The target is a YlxR family protein from Cyanophyceae.

Target sequence: MKPQHRRCLSCRKVAPKNEFWRIVRVYPSRQIQLDQGMGRSAYLCPQASCLQAARQKNRLGRALKAPVPDAVYEQLLARLVHSV

Starting antibody Fv, with the heavy (H:) and light (L:) chains each numbered sequentially: VH: QVQLQQSDAELVKPGASVKISCKASGYDITYSIIHWAKQKPEQGLEWIGYISPYNGNTKYNEKFKGKATLTADKSSSTAYMQLNSLTSEDSAVYFCKRFLAQHWGQGTTLTVSS VL: DIQMTQSPASLSVSVGETVTITCRASENIRDVLAWYQQKQGKSPQLLVYAAKHLGDGVPSRFSGSGSGTQYSLKINSLQSEDFGSYYCQHEGALPHTFGGGTRLEIK

Backbone model:
């Protein structure tokens, strides 16, 4: 098994994990945070289509088995505008 | 079934304040960012700002700072927009909507008339 | 602020025709762009998100395209229920800016 690879929640692309944004439900607090922490995680390509599709279909909430605040999506969208 | 229900139309005098409500049903508003927009006849849509009930954060279009104040009450699942020092330029339809979602309130018509 | 220039402002067309509406952003908005339809007296309804993805329940005759600063909404085989106003909006930076709108009238 290749532990360095992950799959985008929206488009299903498989790639090394550093190609994705990581969204973490932190253990044991169950708070949602970006990039760091220990706990259940989901991965997204850093692009608008993957992020907005995840919001539209509530993919993060289902994958993390927890409510995901819209503030998380807003933070990731802000990265897209400033990523150049 | 997700729904945003806004308060009824308002007829008010210049200089007054008004508080428009946007009640969410079918989901927990705590985790939602709620946006507000203004639409004057024939002038299209303007974004006013948003509120995140989760952490209390607000952002405003600079044009509406001092005019609009956004709040939310998580226990009643309701977002609010207060408009101060009303003039005829504030006469418009005001909408709330969910961030990155298809759900809009039905609109609240505000008429400011002497 | 990122300005959104939408064209045309109005358009008279017949049922069955193909319509294209465009929006130009003053800066790269990285496909964080939505298209809305608004019938008179109603709230806007989402047609397209992320520049090219259809919202739930939106007929396939609608399509979005573009990238960077140039975006388009296309309506193939126009139907009578498609008349109304159309708006683009970016949502990637503050303030979120709408285009000026396009009023689509049936000839």
């Amino acid at each position: 098994m290749k532990p360095q690879h992950r799959r985008c929640l929206s488009c299903r692309k498989v790639a090394p994990k550093n190609e994705f944004w990581r969204i973490v439900r932190v253990y044991p607090s169950r708070q949602i945070q970006l990039d760091q922490g220990m706990g259940r995680s989901a991965y997204l390509c850093p692009q608008a289509s993957c992020l907005q599709a995840a919001r539209q279909k509530n993919r993060l909430g289902r994958a993390l088995k927890a409510p995901v605040p819209d503030a998380v999506y807003e933070q990731l969208l802000a990265r897209l505008v400033h990523s150049v | 079934q997700v729904q945003l229900q806004q308060s009824d139309a308002e007829l008010v005098k210049p200089g007054a304040s008004v508080k428009i409500s946007c009640k969410a049903s079918g989901y927990d508003i705590t985790y939602s960012i709620i946006h507000w927009a203004k639409q004057k006849p024939e002038q299209g849509l303007e974004w006013i700002g948003y509120i995140s009930p989760y952490n209390g954060n607000t952002k405003y279009n600079e044009k509406f700072k001092g005019k609009a104040t956004l709040t939310a009450d998580k226990s009643s699942s309701t977002a609010y927009m207060q408009l101060n020092s009303l003039t005829s330029e504030d006469s418009a339809v005001y909408f709330c909507k969910r961030f990155l979602a298809q759900h809009w309130g039905q609109g609240t018509t505000l008429t400011v008339s002497s | 602020d990122i300005q959104m220039t939408q064209s045309p402002a109005s358009l008279s067309v017949s049922v069955g025709e193909t319509v294209t509406i465009t929006c130009r952003a003053s800066e790269n908005i990285r496909d964080v762009l939505a298209w809305y339809q608004q019938k008179q007296g109603k709230s806007p309804q989402l047609l397209v998100y992320a520049a090219k993805h259809l919202g739930d329940g939106v007929p396939s005759r609608f399509s979005g395209s573009g990238s960077g600063t140039q975006y388009s909404l296309k309506i193939n085989s126009l139907q009578s229920e498609d008349f109304g106003s159309y708006y683009c909006q970016h949502e990637g930076a503050l303030p979120h800016t709408f285009g000026g709108g396009t009023r689509l009238e049936i000839k």

All structures here, and every call on whether a substitution helped, hurt or preserved binding, came from computation rather than measurement.

The first variant was L:H53F in CDR-L2, where the histidine rested against target Ser49. It ranked about level with the starting design, which remained the running best. Phenylalanine made the same contact, suggesting that the histidine's polar atoms mattered little there.

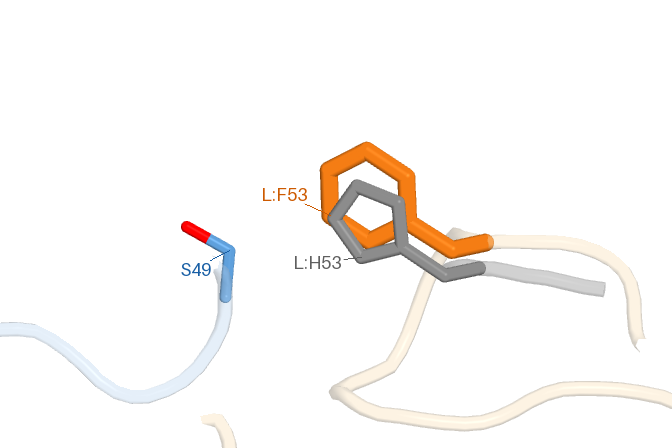
L:H53F beside target Ser49, with the old side chain in gray, the new one in orange and target residues in blue. The close-ups each come from a single predicted structure, whose polar contacts are dashed; the text goes by what most predictions agree on, which may be fewer bonds.

H:Q102Y replaced a CDR-H3 glutamine that only grazed target Gln56. Computed binding went up, and this became the running best. The tyrosine lay against Gln56 and hydrogen-bonded to target Gln52, although H:Phe99 lost a backbone hydrogen bond to target Arg55. The ring probably covered this helix better than glutamine had.

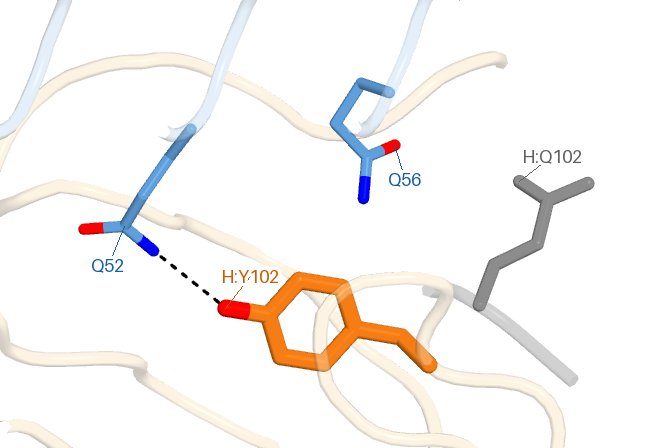
H:Q102Y with target Gln52 and Gln56.

In CDR-L1, L:R30K changed an arginine that touched target Leu80 and hydrogen-bonded to the backbone of Ser83. The predicted effect was positive, so the lysine was carried forward. It kept those contacts and added hydrogen bonds to the Leu80 backbone and the Ser83 side chain. Its compact amine may fit the exposed oxygens at this helix end better than a broad guanidinium group.

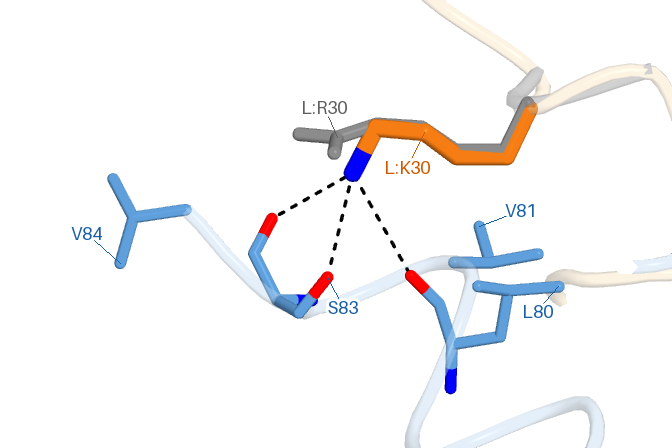
L:R30K with target Leu80, Val81, Ser83 and Val84.

Next door, L:D31Y replaced an aspartate at the fringe of target Ala48 and Gln52. The variant ranked worse than the running best. Tyrosine got no closer to either residue, while L:Lys30 lost its Leu80 packing and its bond to the Ser83 side chain, and H:Leu100 came off target Leu77. The added bulk seems to have disturbed neighboring contacts.

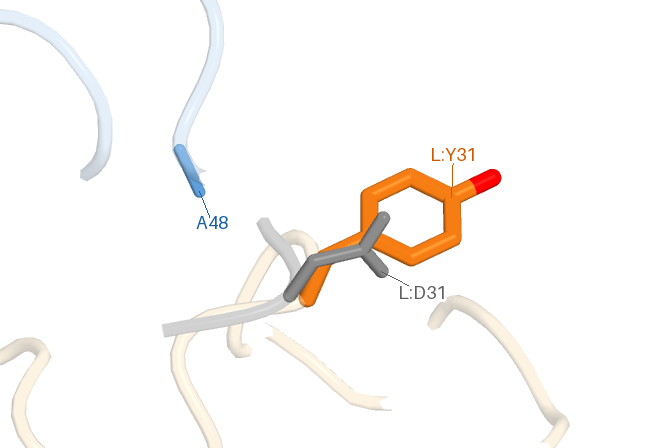
L:D31Y near target Ala48.

H:A101S + L:D31G + L:A93D altered three peripheral residues: H:Ala101 near target Arg55 and Gln56, L:Asp31 near Ala48 and Gln52, and L:Ala93 near Val81 and His82. Computed binding went down. The new aspartate hydrogen-bonded to His82, but the serine stayed peripheral, the glycine made no stable contact, and L:Lys30 lost most of its hold. Glycine may have loosened CDR-L1, though the three effects could not be separated.

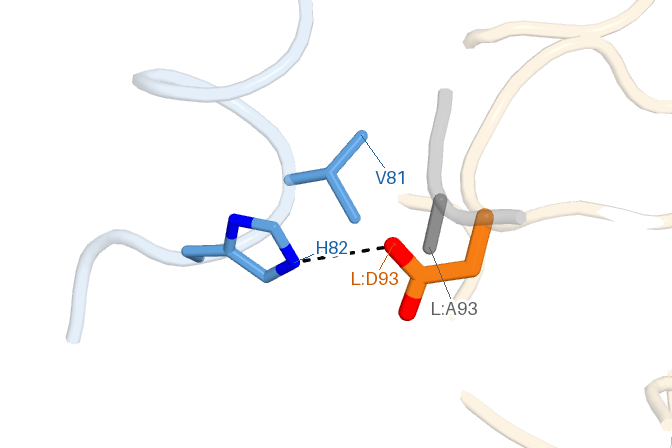
L:A93D with target Val81 and His82.

L:K30F exchanged the lysine that packed against target Leu80 and hydrogen-bonded to Leu80 and Ser83. This was predicted to destabilize the complex. Phenylalanine settled against target Val81, but its side chain cannot donate hydrogen bonds, and the nonpolar contact apparently did not repay their loss.

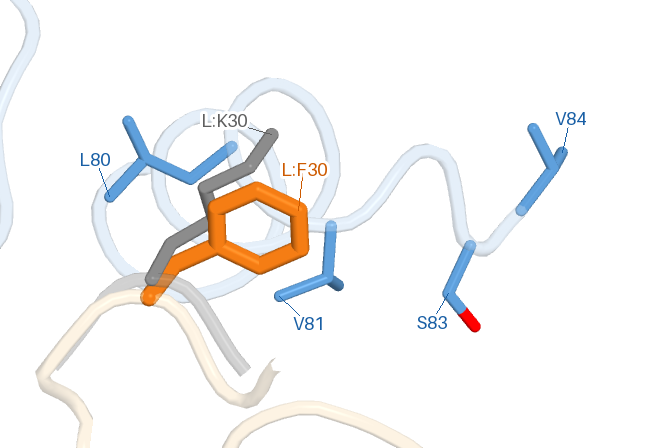
L:K30F with target Leu80, Val81, Ser83 and Val84.

The next variant was H:Y31R + H:N55D + H:F99L. H:Tyr31 had covered target Pro67 and Pro69, H:Asn55 had skimmed Ala71, and H:Phe99 had lain across Asp70, Tyr73, Glu74 and Leu77. The predicted effect was strongly negative. The arginine lost Pro69, the aspartate had no lasting contact, and the leucine reached only target Arg55. A new salt bridge between H:Arg98 and target Asp70 did not rescue it. Losing the broad phenylalanine contact was a plausible cause, but that substitution was not tested alone.

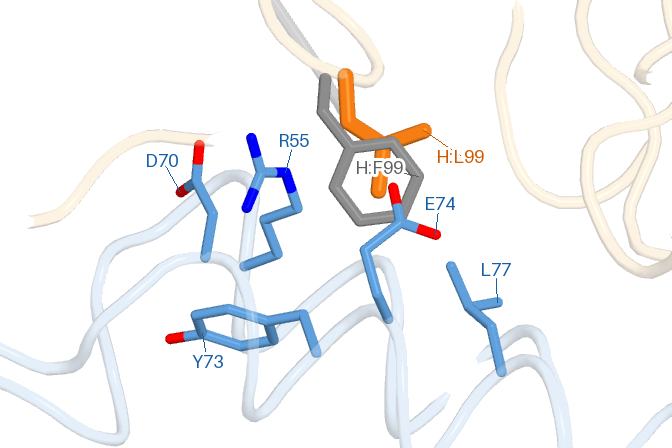
H:F99L with target Arg55, Asp70, Tyr73, Glu74 and Leu77.

H:Y31N changed only the CDR-H1 tyrosine, which sat on the two target prolines and shared a backbone hydrogen bond with Asp70. It ranked worse. Asparagine kept that bond and the Pro69 contact but lost Pro67, and L:Lys30 also lost its bond to the Leu80 backbone. Aromatic rings stack well on proline, and a small amide probably could not span both.

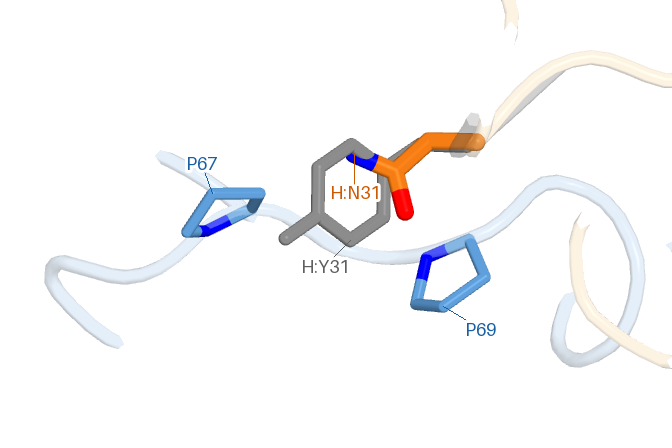
H:Y31N with target Pro67 and Pro69.

H:I33N + H:Y54D + L:K30Y removed an isoleucine lying against target Asp70 and Glu74, a tyrosine on Pro69, and the lysine bonded to Leu80 and Ser83. Computed binding fell. The asparagine gained a hydrogen bond to Glu74, but the aspartate made no stable contact. L:Tyr30 packed against Leu80 and Val81 and bonded to the Val81 backbone, leaving Ser83 behind. That echoed L:K30F, although losing the ring on Pro69 could also have contributed.

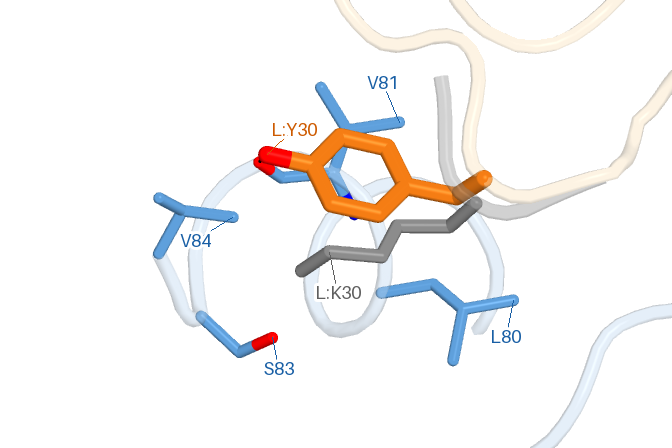
L:K30Y with target Leu80, Val81, Ser83 and Val84.

H:I33S + H:S52H paired a substitution of that same isoleucine, beside target Asp70 and Glu74, with one at a CDR-H2 serine that scarcely reached Ala71. The pair was predicted to stabilize the complex and became the running best. H:Ser33 kept only the backbone hydrogen bond to Asp70, H:His52 packed against Ala71 and bonded to Glu74, and H:Ser32 gained a bond to Asp70. Polar groups may suit this acidic patch better than isoleucine, or the smaller residue may have made room for the larger one. Neither was tried alone.

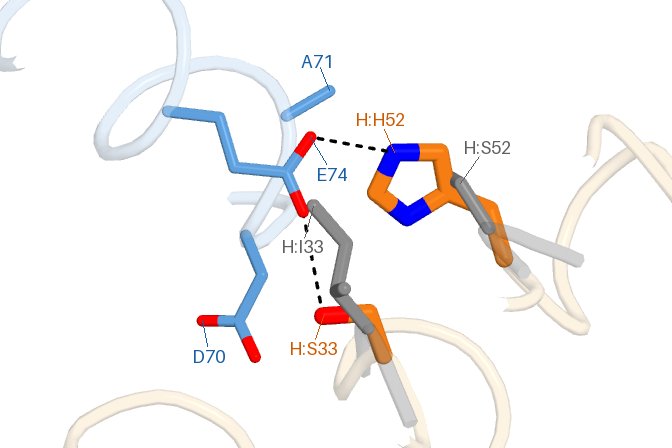
H:I33S + H:S52H with target Asp70, Ala71 and Glu74.

In H:L100R + L:D31T, the CDR-H3 leucine had nestled among target Gln52, Arg55, Tyr73 and Leu77, with a backbone hydrogen bond to Gln56, while the aspartate was peripheral. The variant ranked far worse. It could not be placed reliably on the target, so there were no new contacts to interpret. A long cation would be expected to fit poorly in a partly nonpolar site beside Arg55, though the threonine may have shared the blame.

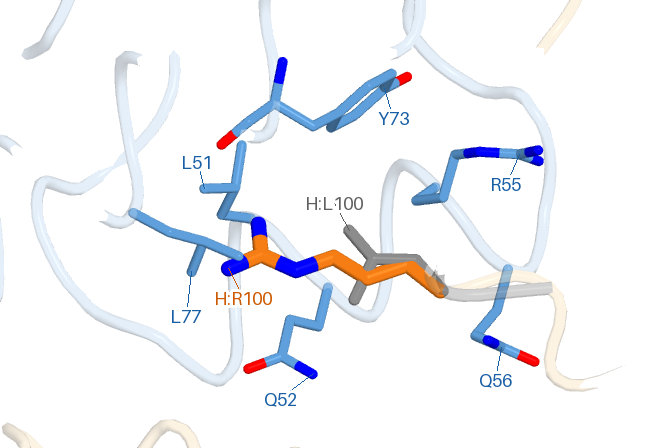
H:L100R, overlaid on the earlier design's pose, with target Leu51, Gln52, Arg55, Gln56, Tyr73 and Leu77.

H:H52L + L:A93H changed the histidine contacting target Ala71 and Glu74, along with the CDR-L3 alanine just short of Val81 and His82. Computed binding hardly moved, and the running best stood. The leucine made only glancing contacts and H:Ser32 lost its bond to Asp70, while the new histidine packed against Val81. Either a loss and a gain canceled, or neither substitution mattered much.

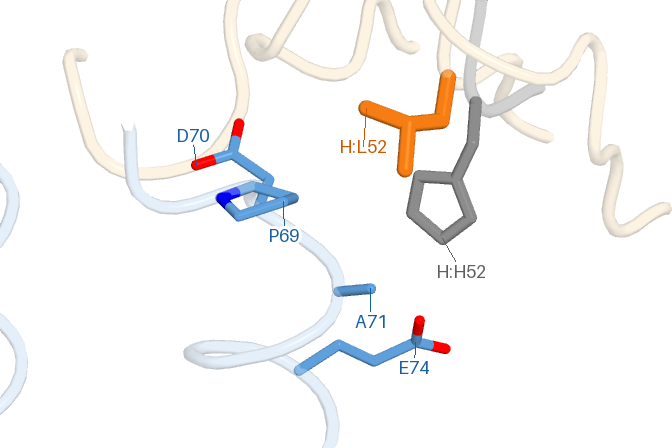
H:H52L with target Pro69, Asp70, Ala71 and Glu74.

H:A101S was then tried by itself, at the CDR-H3 alanine that brushed target Arg55 and Gln56. Computed binding dropped sharply. Serine was just as peripheral, and the only contact lost was between L:Val32 and target Val81, which hardly explains so large an effect. The alanine may help shape the loop.

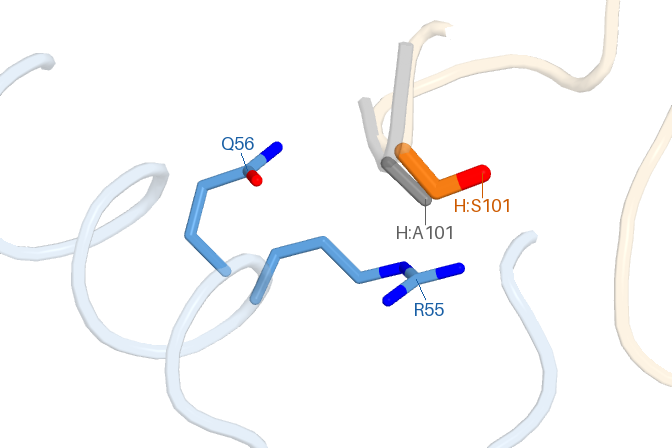
H:A101S with target Arg55 and Gln56.

L:H53E + L:A93V + L:L94P involved the histidine on target Ser49, the alanine near Val81 and His82, and a leucine with no consistent target contact. This variant ranked better, and all three substitutions passed into the running best. Glutamate retained the Ser49 contact, valine packed against target Ala78, Val81 and His82, and proline just reached Glu74. L:Val32 lost its contact with Val81. Valine plausibly filled a nonpolar patch and proline may have stiffened CDR-L3, but the gain could only be assigned to the set.

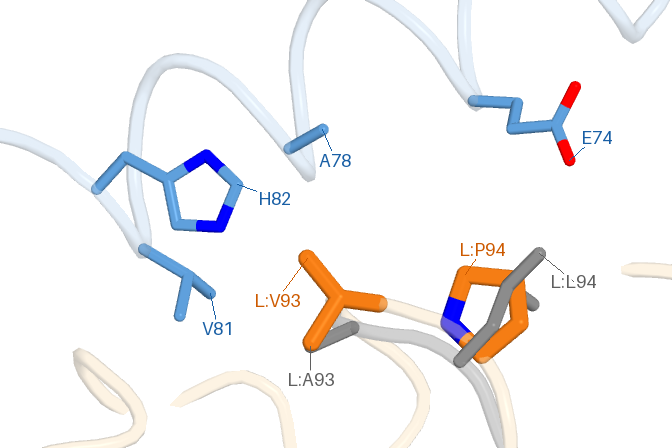
L:A93V + L:L94P with target Glu74, Ala78, Val81 and His82.

H:L100I + L:Y49L altered the leucine against target Arg55, Tyr73 and Leu77, and a framework tyrosine lying on Gln52 and Gln56. The predicted effect was large and negative. L:Leu49 still touched both glutamines, but H:Ile100 traded Leu77 for Asp70 and lacked the backbone bond to Gln56. H:Tyr102 lost its bond to Gln52, and H:Lys97 came near the like-charged Arg55. Branching close to the backbone may have shifted CDR-H3, although removing the tyrosine ring could also have been costly.

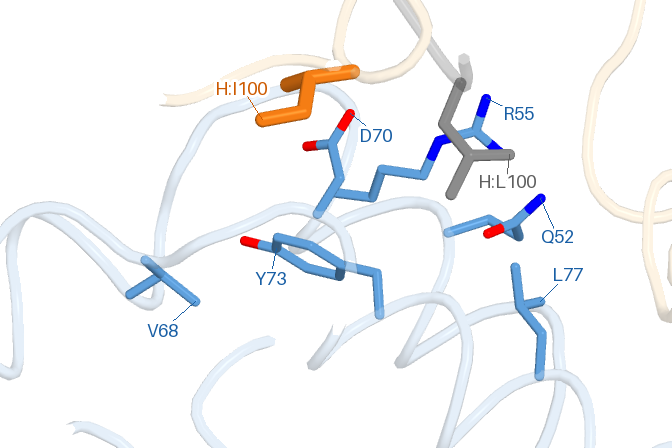
H:L100I with target Gln52, Arg55, Val68, Asp70, Tyr73 and Leu77.

L:E91Y + L:G92W put aromatics at two CDR-L3 positions. The glutamate had lightly touched target Gln52 and Leu77, and the glycine had skirted Glu74, Leu77, Ala78 and Val81. The pair ranked far below the running best, and no trustworthy binding mode emerged. There was probably too little room for two large rings so near the helix, or the loop needed glycine's flexibility.

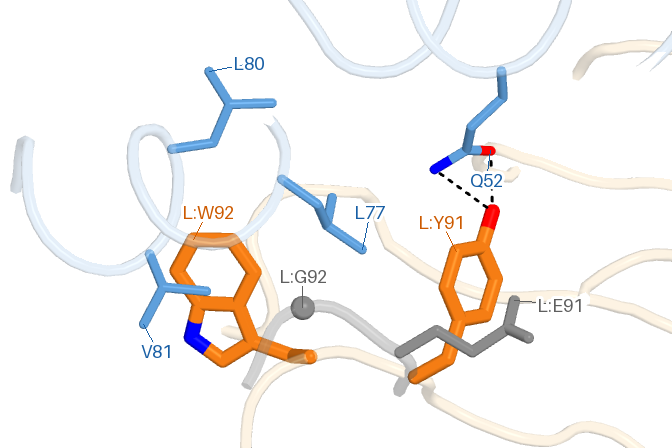
L:E91Y + L:G92W with target Gln52, Leu77, Leu80 and Val81.

H:S33G removed the side chain of a serine that held target Asp70 through a backbone hydrogen bond. The predicted effect was neutral, and serine was retained. Glycine made the same bond, with some reshuffling of nearby packing, so the hydroxyl appeared dispensable.

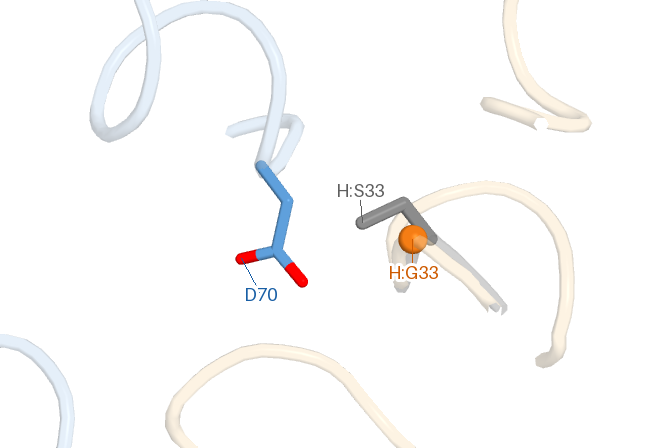
H:S33G with target Asp70.

H:Y102F took away the hydroxyl of the tyrosine that hydrogen-bonded to target Gln52. It ranked about the same, leaving the running best unchanged. Phenylalanine packed against target Gln56, H:Leu100 lost contact with Tyr73 and Leu77, and L:Asp56 formed a salt bridge with target Lys57. Despite those shifts, the result suggested that the earlier gain at this position owed more to the ring than to its hydrogen bond.

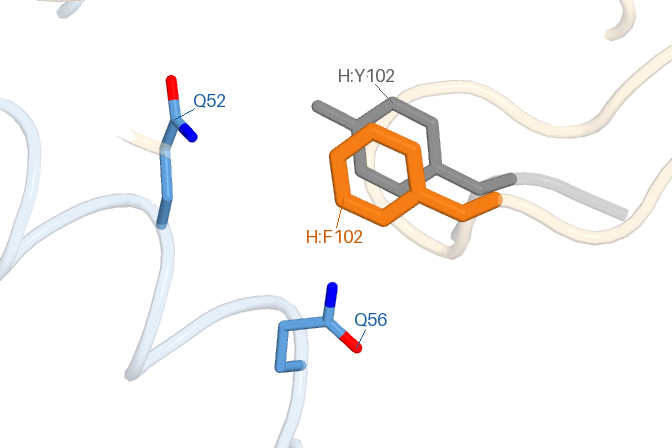
H:Y102F with target Gln52 and Gln56.

The best design overall therefore carried H:I33S + H:S52H + H:Q102Y + L:R30K + L:H53E + L:A93V + L:L94P. It ranked far better than the start, and its interface was predicted with confidence.

Final sequence: VH: QVQLQQSDAELVKPGASVKISCKASGYDITYSSIHWAKQKPEQGLEWIGYIHPYNGNTKYNEKFKGKATLTADKSSSTAYMQLNSLTSEDSAVYFCKRFLAYHWGQGTTLTVSS VL: DIQMTQSPASLSVSVGETVTITCRASENIKDVLAWYQQKQGKSPQLLVYAAKELGDGVPSRFSGSGSGTQYSLKINSLQSEDFGSYYCQHEGVPPHTFGGGTRLEIK

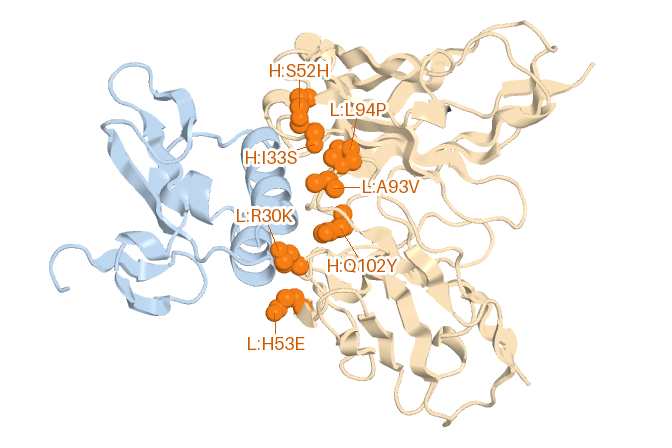
The final complex, with the target in pale blue, the binder in pale orange and side chains that differ from the start as orange spheres.

Taken together, the predictions favored a CDR-H3 that bridged the target's two helices, with H:Phe99 across Asp70, Glu74 and Leu77, H:Leu100 against Arg55, Tyr73 and Leu77, alanine at H:101, and an aromatic at H:102 beside Gln52 and Gln56. They also favored tyrosine at H:31 over the target's prolines and lysine at L:30 to donate hydrogen bonds to Leu80 and Ser83. With support only from combined substitutions, they preferred a small H:33 alongside histidine at H:52 near Asp70 and Glu74, and valine at L:93 against Ala78, Val81 and His82. L:53, next to target Ser49, appeared tolerant.

The clearest things to avoid, by these predictions, were aromatics at L:30 or L:31, a small amide at H:31, and serine at H:101. Variants that replaced H:Phe99 or H:Leu100, or crowded L:91 and L:92, all ranked far worse, though each carried more than one substitution.